# Nanobody design review: a bacterial DUF7660 domain-containing protein

The starting design is a nanobody (VHH) modelled against a bacterial DUF7660 domain-containing protein, with all three CDR loops touching the target.

Target sequence: MNDLDLYSSETSAVKSRHDFIEFLNNLLTDYQKTGKNWENQNLRDFLEALASYAADVDGYYQNLAKAGGEEIDADTASWRVFADMLRSATVYE

Starting nanobody: QVQLVESGGGLVQPGGSLRLSCAASGSVLGIYRVGWYRQAPGEQRESVASMHFSGSTNYADSVKGRFTISRDNAKNTVALQMNSLKPEDTAVYYCHAKALINFRNYDYWGQGTQVTVSS

The predicted pose of the binder on its target:
């Protein structure tokens, strides 16, 4: 397995507001069905993780680029970057 | 896959010091937190000290002021300086790393190093 296989495309297809709405609905469904698997299960813990990951997300994109993947600027707002942050906040500690 | 190897354990008198070291080999991709846990006989494994890749640290209350976690990114090592050791610090100490890969947490553990503080 090469390093690119270790980085998900789960959120890379989120390119529009419509995609982001679908992503949010899927995230809500995931919480409702398997939310016990989230590390950050209440609002306070989730918001803390979100802020922490947002501060750190450039490291994730640097690792992706080093593995030969997409070049993403953490300081350029996009639907994909917002989705990455929200998805990681479910488990980031 | 990362492999973690601890060193520096041993026997020490109360009030003494030890420095534990943990070397990482293999892929360190996605590791965002490293730290030390310990387990005494008949007890659950407990967190002792951890360091986030941002430099932020956390310590168990029982070791604050006595133990210091540090890291050397050039050598891919993390260390635990243990001062003013007490008999209750006797345990197997485990190096731990946490990685976020594909939106999932992965935990990696060393095999442990024995620390014995003998009165």
């Amino acid at each position: 397995m090469n390093d690119l296989d270790l980085y998900s495309s789960e959120t890379s297809a989120v390119k529009s507001r419509h995609d982001f709405i679908e992503f949010l609905n899927n995230l809500l469904t995931d919480y409702q069905k398997t939310g016990k698997n989230w590390e950050n299960q209440n609002l306070r813990d989730f918001l803390e993780a979100l802020a922490s990951y947002a501060a750190d997300v450039d490291g994730y994109y640097q690792n992706l680029a080093k593995a030969g993947g997409e070049e993403i600027d953490a300081d350029t707002a996009s639907w994909r970057v917002f989705a990455d942050m929200l998805r990681s906040a479910t488990v980031y500690e | 896959q990362v492999q973690l190897v601890e060193s520096g354990g041993g026997l020490v008198q109360p009030g003494g010091s030890l420095r534990l070291s943990c070397a990482a080999s293999g892929s360190v991709l996605g590791i965002y937190r490293v730290g030390w846990y310990r387990q005494a006989p008949g007890e659950q494994r407990e967190s002792v000290a951890s360091m986030h890749f941002s430099g932020s640290t956390n310590y168990a209350d029982s070791v604050k002021g006595r133990f210091t976690i540090s890291r050397d990114n050039a050598k891919n090592t993390v260390a635990l300086q243990m001062n003013s050791l007490k008999p209750e610090d006797t345990a197997v100490y485990y190096c731990h790393a946490k990685a976020l890969i594909n939106f999932r947490n992965y935990d990696y553990w060393g095999q442990g190093t024995q620390v014995t503080v003998s009165s």

All structures are computed, and each reported effect reflects a model's assessment of the interface rather than a measurement. Numbering is sequential along each chain, not an antibody scheme.

Binder Y32, R33, K98 and N105 gather around the target's terminal E93, while binder Y32, H52 and L100 touch its neighbor Y92. Binder L29, I101, N102 and F103 lie along the target's N-terminal loop, and binder F53 rests against target D56 on a helix.

## 1. Y32→H

Y32→H in CDR1 is expected to reduce affinity and is not kept. The tyrosine lies against target Y92 and E93 and hydrogen-bonds to the E93 backbone. Histidine may be too short to do the same, though the variant cannot be placed reliably.

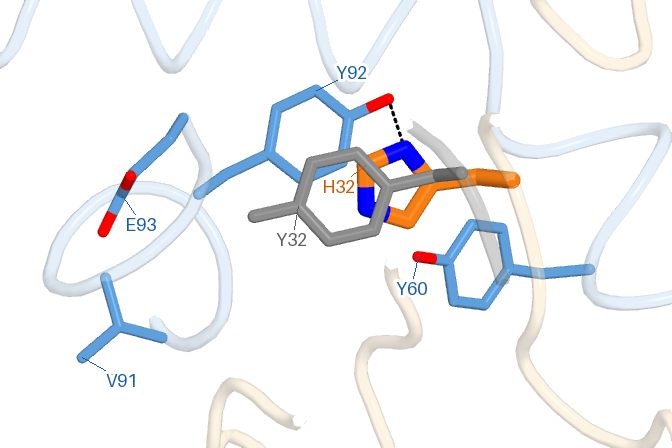
Y32→H near target Y92 and E93, with the old side chain gray, the new one orange and target residues blue. Here and below, any dashes link polar atoms that lie close in one sampled model; the text follows the consensus of the predictions, so the two can differ.

## 2. L100→D

With L100→D in CDR3, the design is expected to be a weaker binder, so leucine stays. It sits against target Y53 and Y92. No dependable pose emerges for aspartate, but burying a charge among aromatic rings is probably costly.

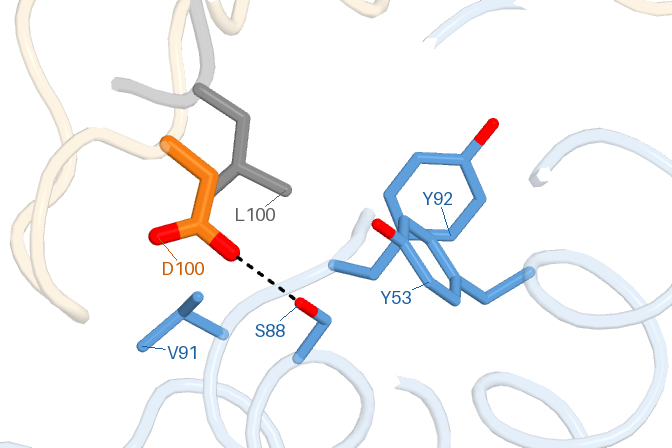
L100→D beside target Y53, S88, V91 and Y92.

## 3. F53→G + K98→D + N102→P + F103→L

Together, F53→G + K98→D + N102→P + F103→L are expected to reduce affinity, and the start remains the running best. Binder K98 forms a salt bridge with target E93, which aspartate could repel, and glycine removes the ring touching target D56. The new arrangement is uncertain, and no single edit can be blamed.

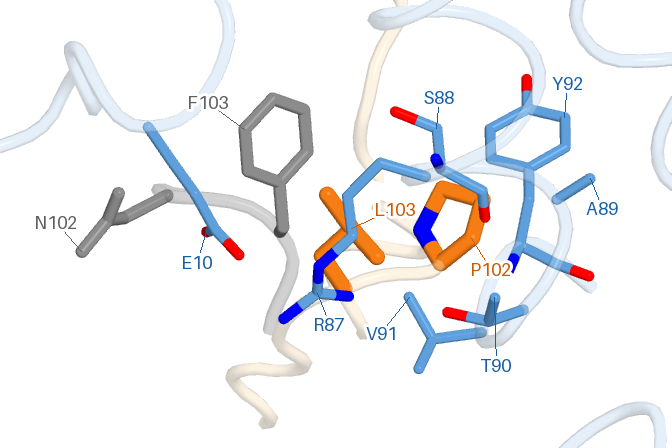
F103→L and N102→P laid onto the earlier pose, near target E10, R87 and S88.

## 4. R33→N + F53→H + S54→Y + N102→L

The variant R33→N + F53→H + S54→Y + N102→L is expected to be a weaker binder and is dropped. Asparagine lacks the charge that pairs binder R33 with target E93. That may contribute, but so may the edits facing target D56 and S8, and the predicted geometry is too unsure to tell.

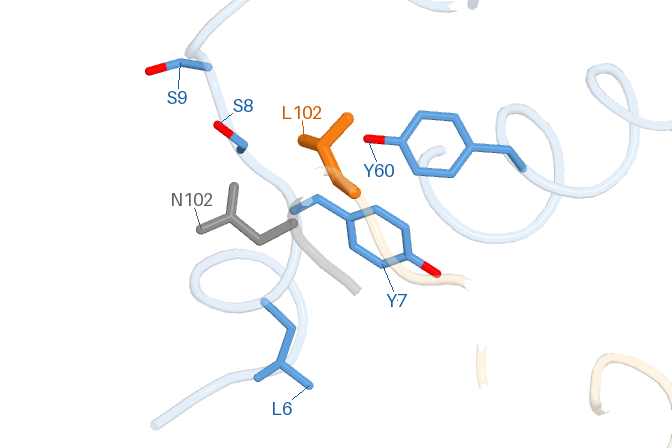
N102→L overlaid on the earlier pose, beside target L6, Y7 and S8.

## 5. F53→I

F53→I in CDR2 is expected to enhance affinity and gives a new running best. Isoleucine keeps the contact with target D56 and adds G59. Binder S54 gains a hydrogen bond to target D56, although binder L100 leaves target Y53. A smaller aliphatic group seems to fit this helix better than a ring.

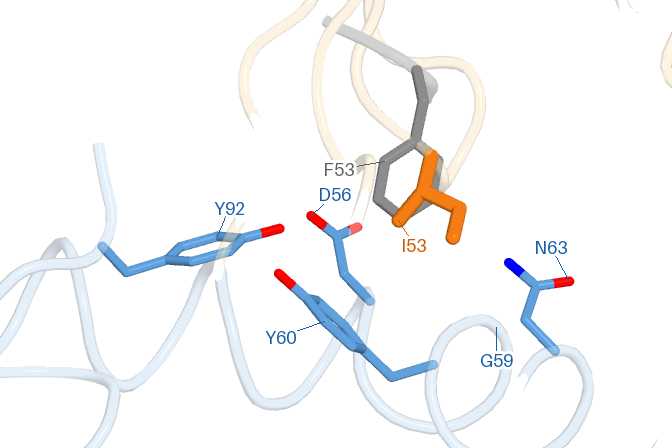
F53→I next to target D56, G59 and Y60.

## 6. G30→H

Adding G30→H in CDR1 is expected to make a stronger binder, and the edit is carried forward. Glycine only grazes target Y7 and Y60. Histidine lies against target D56, G59 and Y60, hydrogen-bonds to D56 and N63, and bonds to Y7 through its backbone. Filling this space with a polar ring apparently outweighs losses that include the bond from binder S54 to target D56.

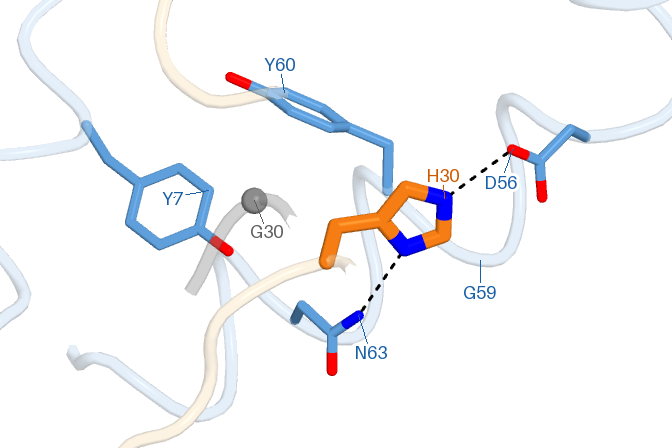
G30→H among target Y7, D56, Y60 and N63.

## 7. I101→T

Predicted affinity is essentially unchanged by I101→T, which is not adopted. Side-chain packing against target L6 gives way to a hydrogen bond with its backbone. Binder L29 picks up contact with target L6, while binder S27 loses its bond to target D3, so the changes may cancel.

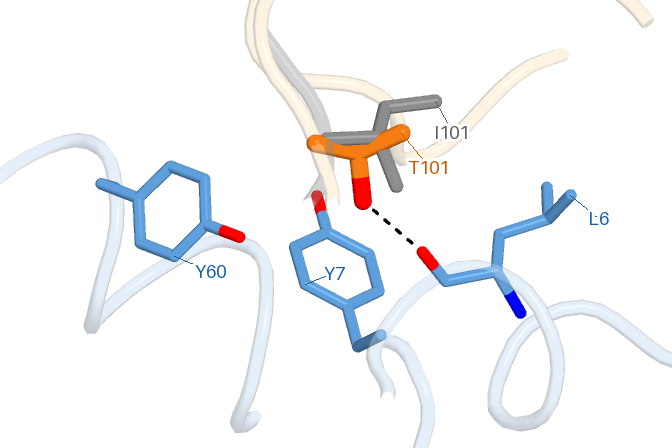
I101→T near target L6, Y7 and Y60.

## 8. H30→G + H52→R + I53→L + S56→R

The combination H30→G + H52→R + I53→L + S56→R is expected to enhance affinity and becomes the running best. The pose shifts, and the contacts of binder H30 give way to a backbone bond from glycine to target Y60.

Binder position 52 trades target Y92 for a salt bridge with D56 and a bond to the E93 backbone. Binder L53 covers target D56, G59 and Y60, and binder R56 bonds to target S52, where serine had no steady partner. Added positive charge plausibly suits this acidic surface, but the trial isolates no edit.

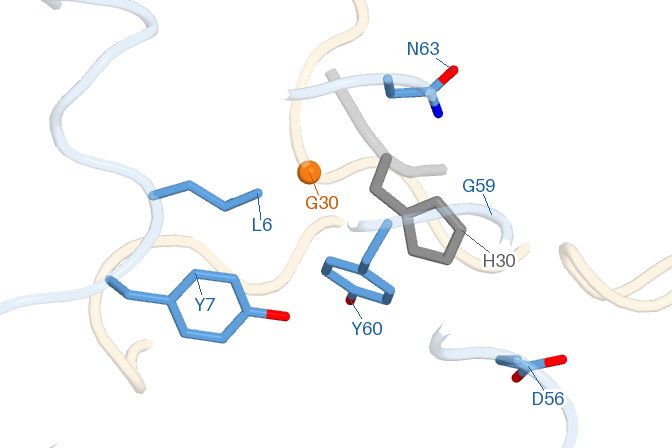
H30→G with target Y7, D56, Y60 and N63.

## 9. Y32→H + L53→F + L100→M + I101→L

A much weaker binder is expected from Y32→H + L53→F + L100→M + I101→L, so the set is discarded. Binder H32 lacks tyrosine's bond to the target E93 backbone, and binder F53 misses target G59 and Y60. Binder M100 touches more of the target than leucine, apparently without compensating. Trials 1 and 5 point toward H32 and F53, though their shares here are unknown.

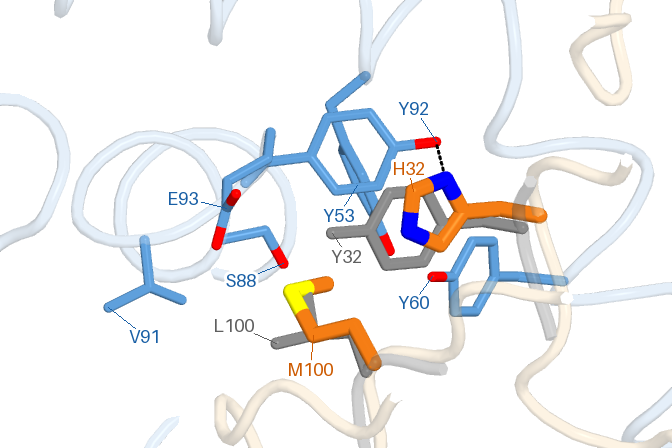
L100→M and Y32→H near target Y53, Y60, Y92 and E93.

## 10. L53→R

L53→R is expected to reduce affinity sharply, and leucine is retained. The model cannot settle on a pose. Although target D56 is acidic, leucine also covers target G59 and Y60, a patch that probably suits a compact nonpolar group better than a long charged one.

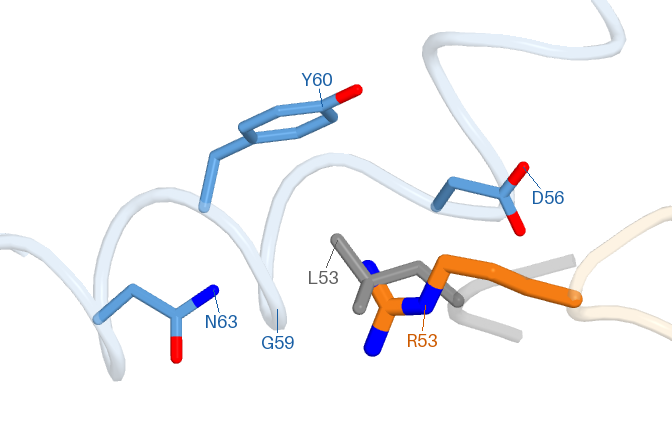
L53→R facing target D56, G59 and Y60.

## 11. G30→S + S54→D + N102→D + F103→W

With G30→S + S54→D + N102→D + F103→W, the design is expected to be a far weaker binder, and the running best stands. Binder S30 lacks glycine's backbone bond to target Y60, and binder D54 brings a like charge close to target D56. Binder D102 still bonds to target L6 and S8, while W103 keeps target R87 but leaves Y7 and T11. Repulsion is one plausible cause among several.

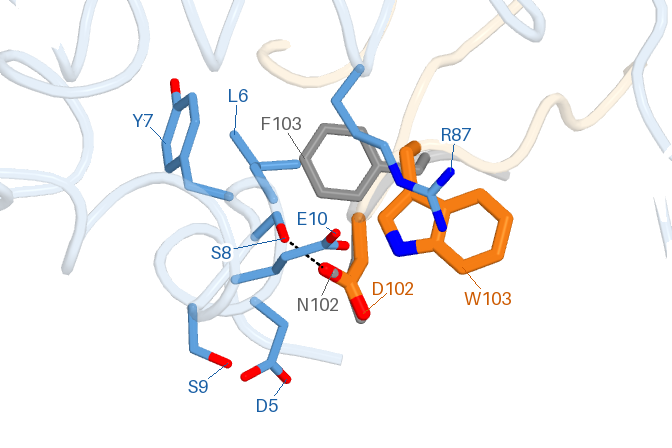
F103→W and N102→D alongside target L6, S8 and R87.

## 12. G30→T + Y32→F + R33→Y + N105→Q

G30→T + Y32→F + R33→Y + N105→Q is expected to reduce affinity greatly and is set aside. In the running best, binder Y32, R33 and N105 all hydrogen-bond to target E93. Changing them together may disrupt that network, but there is no trustworthy pose to confirm it.

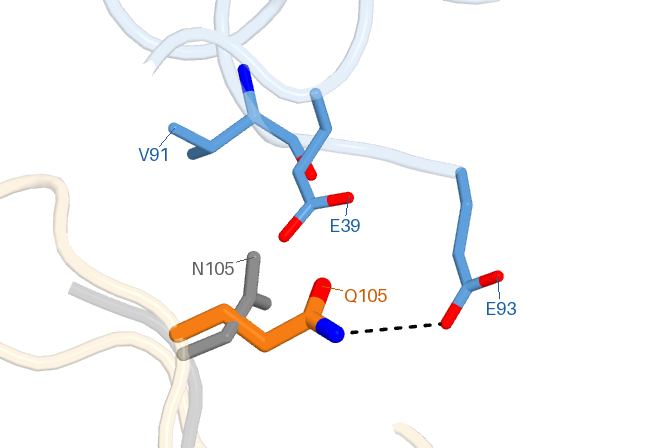
N105→Q near target E39, V91 and E93.

## 13. N102→Y

The single edit N102→Y is expected to give a much weaker binder, so asparagine stays. It pairs backbone to backbone with target L6 and bonds to both the backbone and side chain of target S8. The variant's placement is unresolved, but a bulky ring probably cannot reproduce this close polar fit.

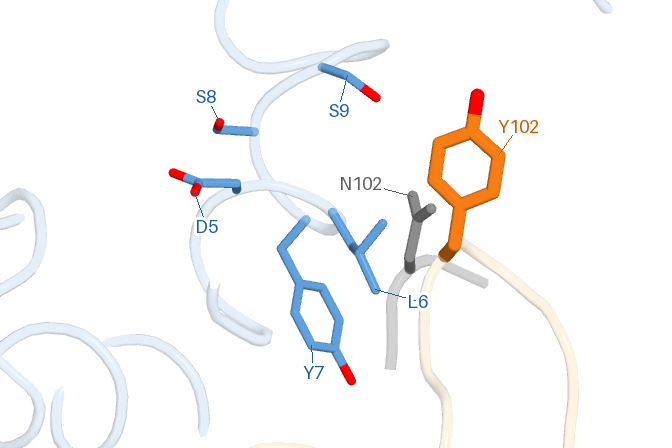
N102→Y beside target L6, Y7 and S8.

## 14. S54→E

S54→E is expected to reduce affinity and is not taken forward. Serine touches target A55 and hydrogen-bonds to D56. Glutamate touches both but loses the bonds, and its negative charge likely repels target D56.

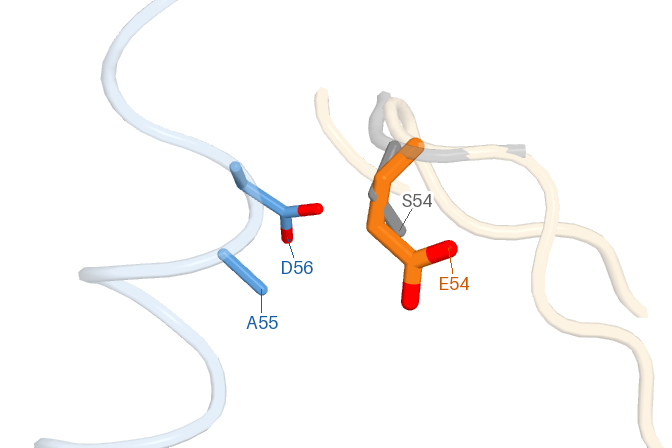
S54→E next to target A55 and D56.

## 15. S54→D

The shorter acid, S54→D, is also expected to make a weaker binder, and serine remains. Aspartate keeps the backbone bond to target D56 but again puts like charges together. Binder R56 gains a salt bridge to target D56, seemingly too little to offset this and the contacts lost by binder L29 and G30.

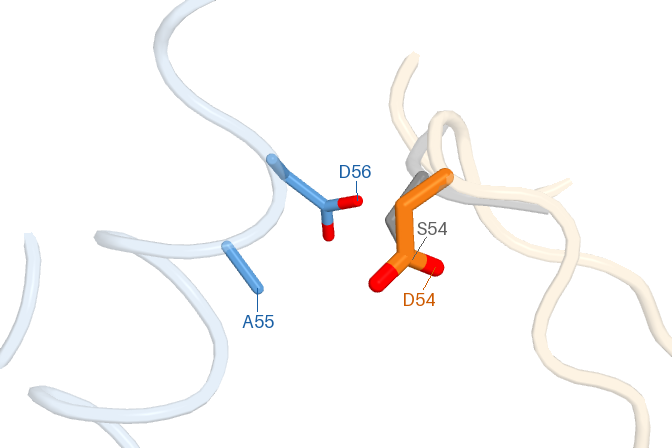
S54→D next to target A55 and D56.

## 16. L53→M

Reduced affinity is expected from L53→M, leaving the running best unchanged. Methionine touches target D56, G59 and Y60 just as leucine does, though binder S54 loses contact with target A55. The contacts do little to explain this result.

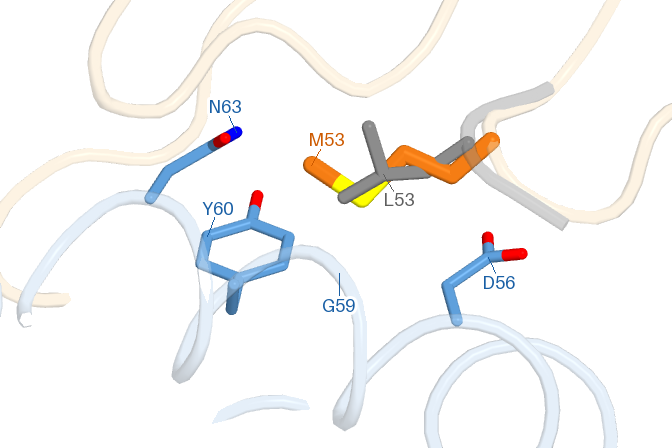
L53→M against target D56, G59 and Y60.

## 17. Y32→S + L53→I + L100→G + Y106→N

The variant Y32→S + L53→I + L100→G + Y106→N is expected to be a far weaker binder and is dropped. Binder Y32 and L100 both lean on target Y60 and Y92, so shrinking them probably leaves a gap. With several edits and no reliable pose, that remains an inference.

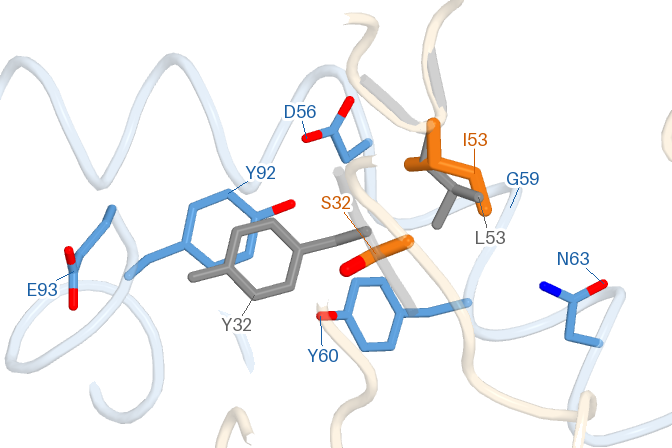
L53→I and Y32→S superimposed on the earlier pose, near target D56, Y60, Y92 and E93.

## 18. F103→L

F103→L is expected to leave affinity about the same and is not adopted. Leucine keeps the contact with target R87 but gives up Y7 and T11, and binder N102 loses its bonds to target S8. These contacts appear dispensable here, which suggests that bulk matters more than the S8 bonds in trial 13.

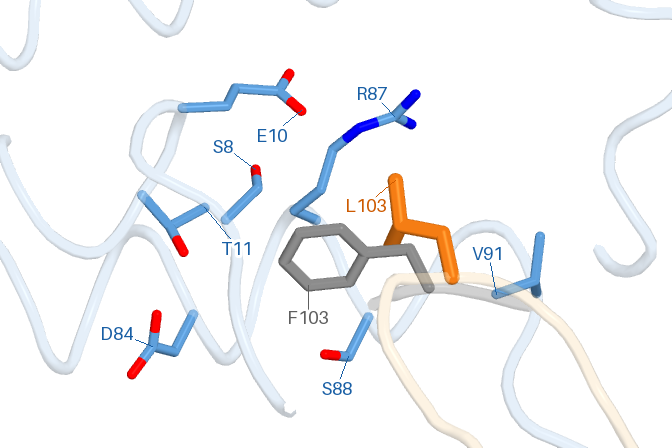
F103→L near target S8, T11 and R87.

## The final design and what the target wants

The best design overall comes from trial 8 and differs from the start by H52→R + F53→L + S56→R, all in CDR2. It is expected to be a much stronger binder than the start, with moderate confidence in the predicted interface.

Final nanobody: QVQLVESGGGLVQPGGSLRLSCAASGSVLGIYRVGWYRQAPGEQRESVASMRLSGRTNYADSVKGRFTISRDNAKNTVALQMNSLKPEDTAVYYCHAKALINFRNYDYWGQGTQVTVSS

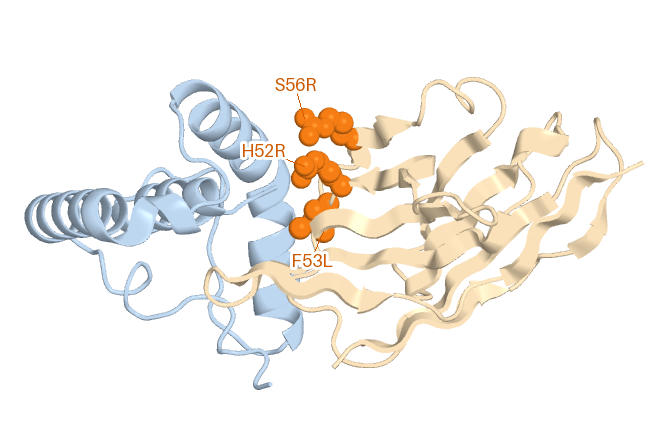
The whole final complex, with the target pale blue, the binder pale orange and side chains that differ from the start as orange spheres.

The predictions favor hydrogen-bond donors and positive charges around the target's acids. Binder Y32, R33, R52, K98 and N105 engage target E93, binder R52 and S54 hold target D56, and binder R56 reaches nearby target S52. They also favor nonpolar cover over target Y60 and Y92, supplied by tyrosine at binder position 32 and leucines at 53 and 100. Along the target's N-terminal loop, binder L29 provides packing and the small polar N102 is preferred to tyrosine, while positions 101 and 103 tolerate threonine and leucine respectively.

The predictions disfavor acids at binder position 54, aspartate at 100, histidine at 32, and arginine or methionine in place of L53. Positive charge appears useful only where it can reach a partner without displacing nonpolar packing.